# Mutating a nanobody against a Sulfurimonas integrase

The target was a site-specific integrase from Sulfurimonas, or possibly one domain of it.

Target sequence: MKIQRIKKSITEKEYKKLMAYARGDEDIKEFNQKRFFKIFSLLYYSGLRVNEITQIKYSHVDDIIQNGETVVISHKTKMERVLYFSESAIKEIKKYFTYAENELDNFCITSWGNPKKTFHEISLIQLVNKYMKQILGTGFTSHSFRQGLITEMGSRSVNPRIIQSFIGHKNINTTLGYIRPTEDDIKNSLVR

Starting nanobody, numbered sequentially along the chain: QVQLQESGGGLVQAGDSLRLSCAASGRTSSIRAMGWFRQAPGKEREFVAGINRSGGYTHYADFVKGRFTISRDNVKNTVYLQMNSLKPEDTAVYYCAASRLSYGISNEQFVAYWGQGTQVTVSS

All complexes were computer models, and the binding outcomes drawn from them were predicted rather than measured.

## Step 1: Y57→G

Binder Y57, in CDR2, rested against target I73. Replacing it with glycine left predicted binding about the same, so the starting design remained the incumbent, the best design so far. G57 made no lasting target contact, which suggested that the ring's contact with I73 was dispensable.

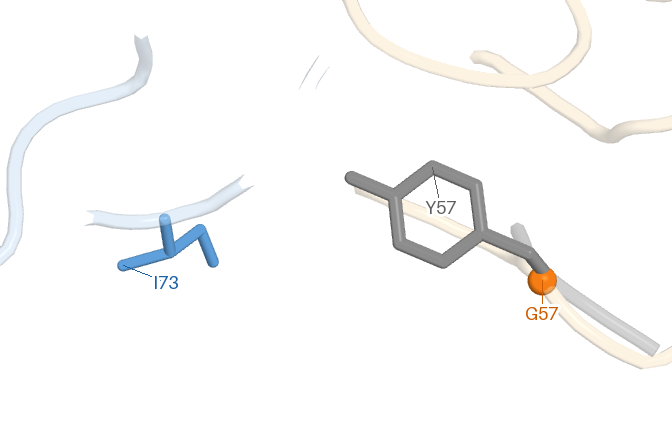
Y57→G near target I73, with the old side chain in gray, the new residue in orange and the target in blue. The close-ups each come from a single predicted structure, whose polar contacts are dashed; the text counts only contacts that most of the models share.

## Step 2: G56→N

Binder G56, also in CDR2, grazed target loop residue D105. With asparagine there, predicted binding was far weaker. The nanobody could no longer be placed reliably on the target. The position may have needed glycine's small size or its unusual backbone freedom.

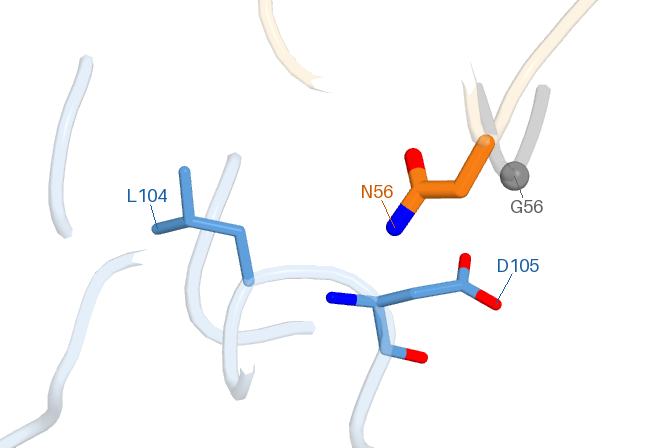
G56→N beside target L104 and D105.

## Step 3: F110→W

In CDR3, binder F110 lay against target strand residues V71 and V82. Tryptophan made little difference to predicted binding and was not kept. It retained the valine contacts and also reached target E80, so this hydrophobic patch seemed to accept either aromatic ring.

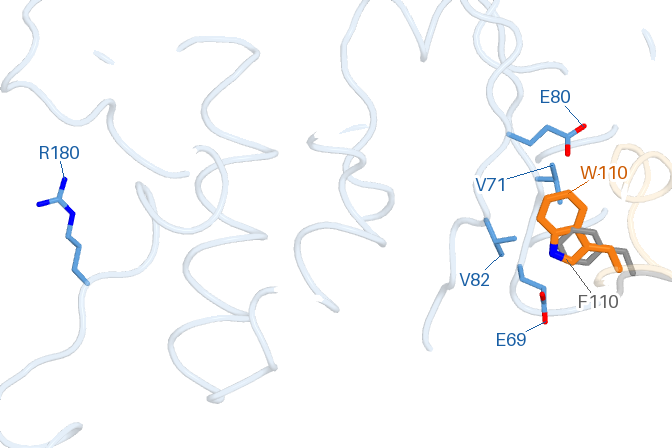
F110→W with target E69, V71, E80, V82 and R180.

## Step 4: G56→S

Serine replaced binder G56, at the edge of target D105. The mutation was predicted to impair binding severely, and the model gave no trustworthy arrangement of the complex. That even a small side chain fared so poorly pointed toward a backbone shape best suited to glycine.

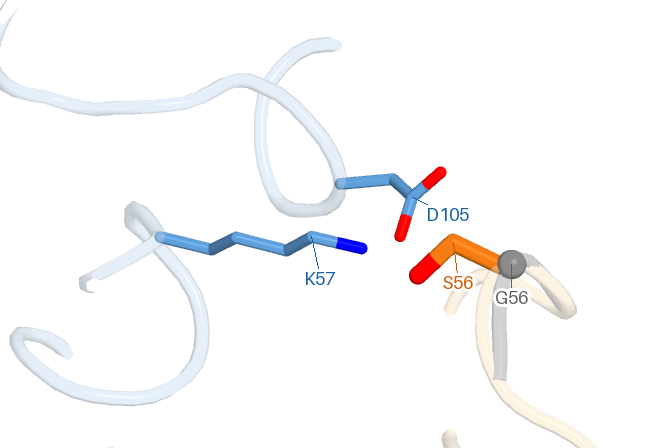
G56→S, overlaid on the earlier design's pose, with target K57 and D105.

## Step 5: R32→Y + Q109→I

Binder R32, in CDR1, formed a salt bridge with target helix residue D62, while Q109, in CDR3, had no consistent partner. Predicted binding was weaker with the pair. Y32 hydrogen-bonded to D62 and leaned on target Q66, and I109 remained unengaged. Losing the charge pairing was a plausible cause, although neither mutation was tested alone.

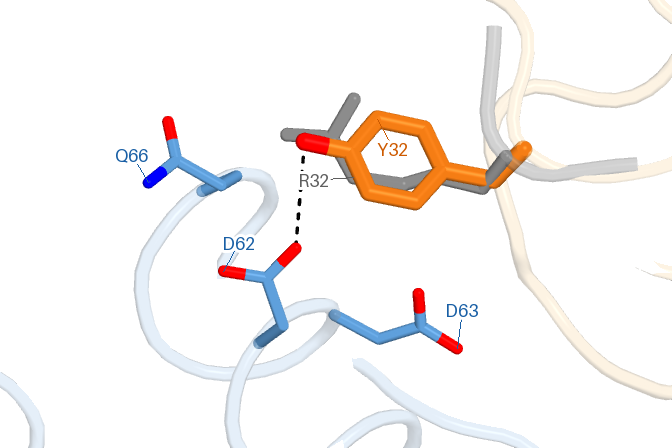
R32→Y with target D62, D63 and Q66.

## Step 6: T58→I + V111→I

Neither binder T58, in CDR2, nor V111, in CDR3, held a persistent contact with the target. Changing both to isoleucine was predicted to improve binding, and this design became the incumbent. The new side chains did not engage the target either, so contacts did not explain the gain. One or both may have helped support the binding loops.

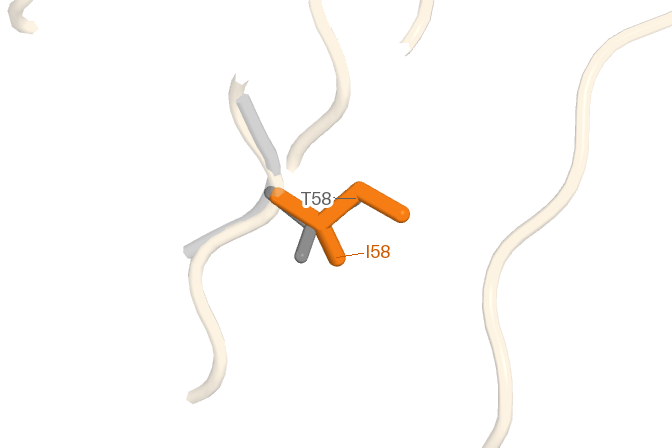
T58→I, with no target residue near enough to draw.

## Step 7: R32→K + S102→R

Binder R32 paired with target D62, and S102, in CDR3, hydrogen-bonded to target D63 through both backbone and side chain. Predicted binding became much weaker, with no dependable model of the complex. Arginine may have been too bulky for the serine's place, or lysine a poor substitute at D62, but the effects could not be separated.

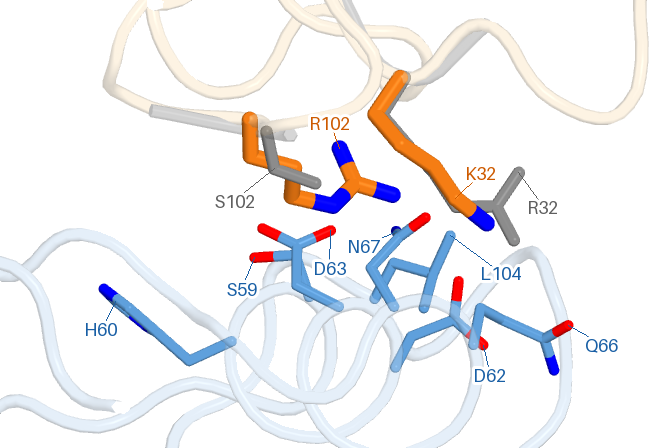
S102→R + R32→K, overlaid on the earlier design's pose, with target residues including D62 and D63.

## Step 8: S54→R

Binder S54, in CDR2, made glancing contact with target L104 and D105. Arginine was predicted to impair binding greatly. Yet R54 lay against target E101, N102 and L104, and binder G56 gained a backbone hydrogen bond to D105. These added contacts did not account for the loss, though accommodating the long side chain may have strained the loop.

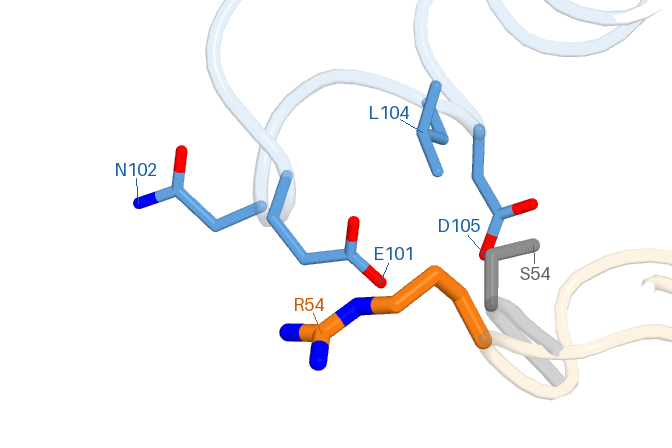
S54→R with target E101, N102, L104 and D105.

## Step 9: Y57→W + L101→I

Binder Y57 touched target I73, and L101, in CDR3, sat against target D63, N67 and E69. The double mutant's predicted binding was far weaker. W57 lost hold of the target, while I101 left D63 and contacted N67, E69, T70 and V71. Binder N52 and S54 gained hydrogen bonds to target D105. The loops appeared to have shifted unfavorably, through either mutation or both.

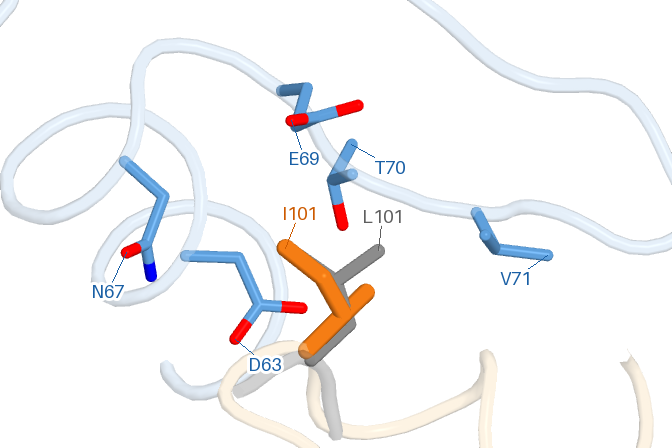
L101→I with target D63, N67, E69, T70 and V71.

## Step 10: Q109→R

Binder Q109, still without a regular target partner, became arginine. Predicted binding was stronger, and R109 joined I58 and I111 in the incumbent. It only brushed target V82 and Y84, too little for a clear explanation. Its positive charge may have suited a site rich in acidic residues.

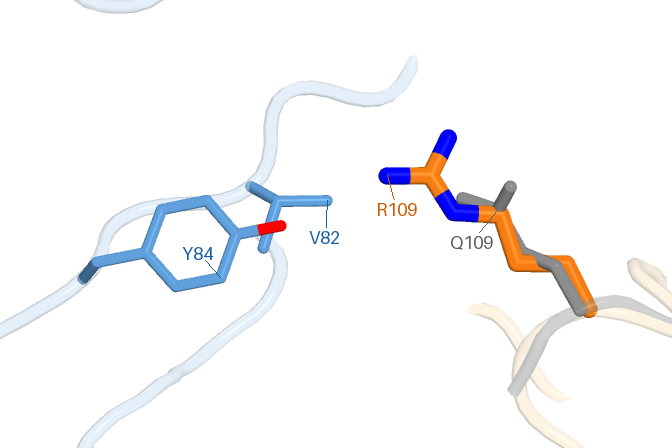
Q109→R with target V82 and Y84.

## Step 11: G56→D

In the incumbent, binder G56 lightly touched target K57 and D105. Aspartate was predicted to impair binding. D56 formed a salt bridge with K57 and pressed against D105, while binder Y103 lost its hydrogen bond to target S59. The bridge probably could not repay the loss of glycine and the closeness of like charges.

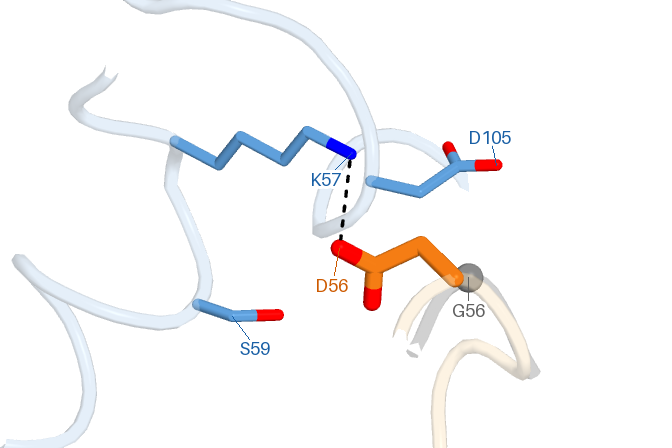
G56→D with target K57, S59 and D105.

## Step 12: S54→N + Y57→I

Binder S54 now nestled against target L104 and D105, and Y57 still met I73. Mutating both made predicted binding much weaker. N54 hydrogen-bonded to the backbone of target E101, and I57 merely skimmed S59 and D105. As in step 8, a larger residue at 54 may have fitted poorly, but a branched side chain at 57 could also have contributed.

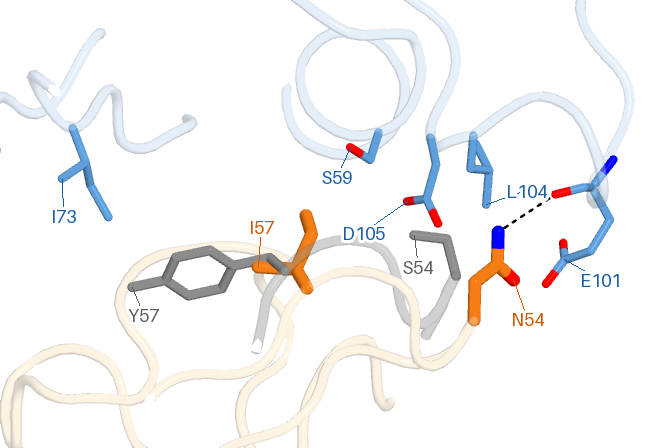
S54→N + Y57→I with target S59, I73, E101, L104 and D105.

## Step 13: R100→I + Y103→W

In CDR3, binder R100 made a backbone hydrogen bond to target N67, while Y103 hydrogen-bonded to target S59 and lay across S59, H60 and V71. Together the mutations were predicted to impair binding.

Those contacts survived, and others appeared, including a backbone hydrogen bond from W103 to target D63. Elsewhere, however, binder S54 left target L104 and D105, and binder N107 lost a hydrogen bond to target E80. Local gains seemed to have come at the expense of the wider fit.

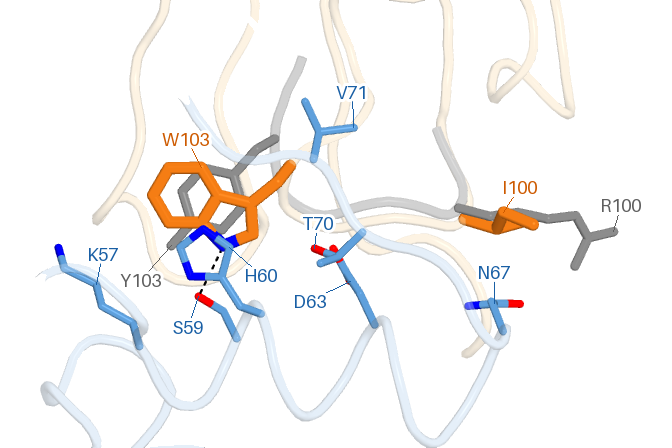
Y103→W + R100→I with target residues including S59, H60, D63, N67 and V71.

## Step 14: Y57→H + G104→Y

Binder Y57 rested on target I73, and G104, in CDR3, just reached target V71, I73 and E80. Predicted binding was far weaker for this pair. H57 had no stable contact, whereas Y104 pressed against the residues the glycine had skirted. Binder S30 and R32 gained contacts with the target helix, but L101 lost D63 and N67, and S54 lost D105. The added ring may have displaced the nanobody, though its effect was not isolated.

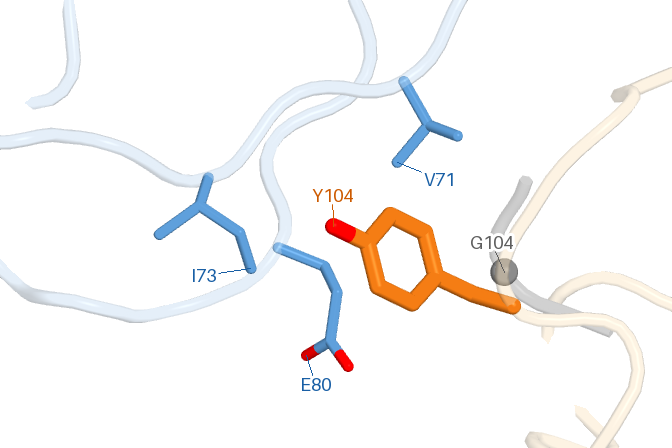
G104→Y with target V71, I73 and E80.

## Step 15: Y57→M + R109→N

Binder Y57 contacted target I73, and R109 brushed target V82 and Y84. Their replacement was predicted to impair binding sharply. Neither new residue engaged the target consistently. Binder R32 gained contact with target Q66, but S54 lost D105 and L101 lost N67. Giving up the arginine favored in step 10 probably contributed, while methionine's share remained unknown.

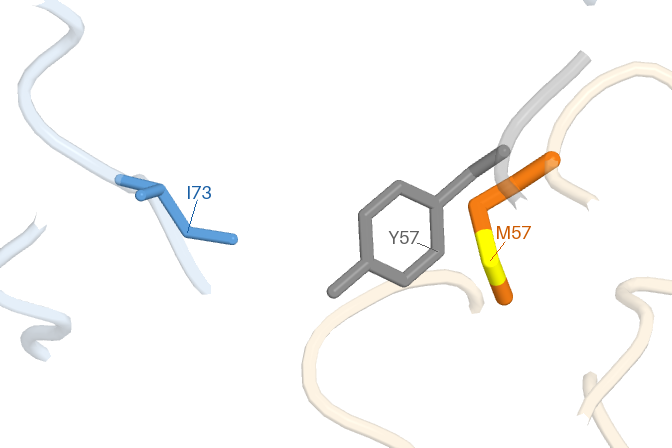
Y57→M near target I73.

## Step 16: R53→Y + R100→S

Binder R53, in CDR2, formed a salt bridge with target E101, and R100 bonded through its backbone to target N67. Predicted binding was essentially unchanged, and the incumbent stayed. Y53 lay against E101 and hydrogen-bonded to it, perhaps compensating for the bridge. S100 kept the N67 bond, as expected for a main-chain interaction.

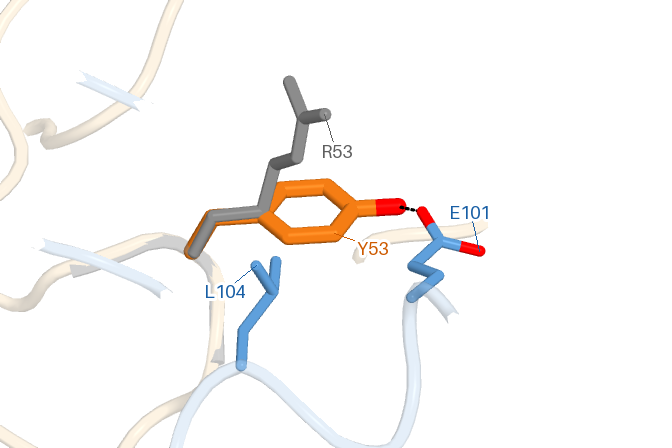
R53→Y with target E101 and L104.

## The final design: T58→I + Q109→R + V111→I

The best design overall came from step 10. Its predicted binding was far stronger than the starting nanobody's, and its interface was modeled with confidence.

Final sequence: QVQLQESGGGLVQAGDSLRLSCAASGRTSSIRAMGWFRQAPGKEREFVAGINRSGGYIHYADFVKGRFTISRDNVKNTVYLQMNSLKPEDTAVYYCAASRLSYGISNERFIAYWGQGTQVTVSS

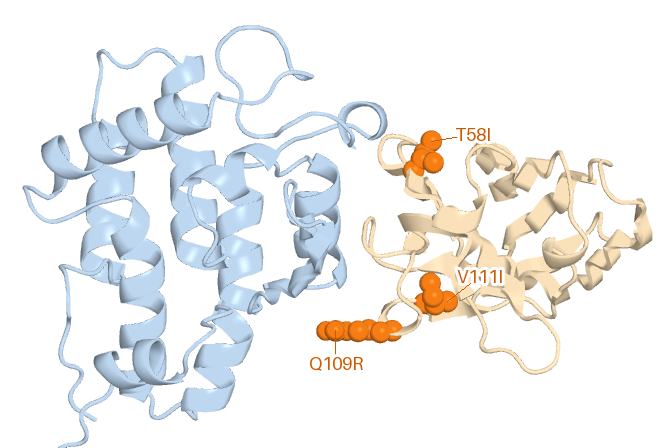
The final complex, with the target in pale blue, the binder in pale orange and the side chains that differ from the start as orange spheres.

## What the predictions favored

The favored interface centered on CDR3. It used leucine at binder 101 against target D63, N67 and E69, a small hydrogen-bonding serine at 102 for D63, and tyrosine at 103 over S59, H60 and V71. Binder N107 bonded to target E80, and either phenylalanine or tryptophan at 110 covered target V71 and V82. Position 100 reached target N67 through its backbone with every side chain tried.

In the other loops, the predictions favored arginine at binder 32 for target D62, a salt-bridging or hydrogen-bonding residue at 53 for target E101, serine at 54 and glycine at 56. The gains came from outside the main contacts: arginine at 109, and isoleucines at 58 and 111 taken together.

The clearest changes to avoid were replacing binder G56 and putting arginine at 54. Added bulk at 102, 103 or 104 was also suspect, although tested only in pairs. Position 57 tolerated glycine, but every paired mutation involving it weakened predicted binding. Extra contacts alone were a poor guide, especially when existing ones were lost elsewhere.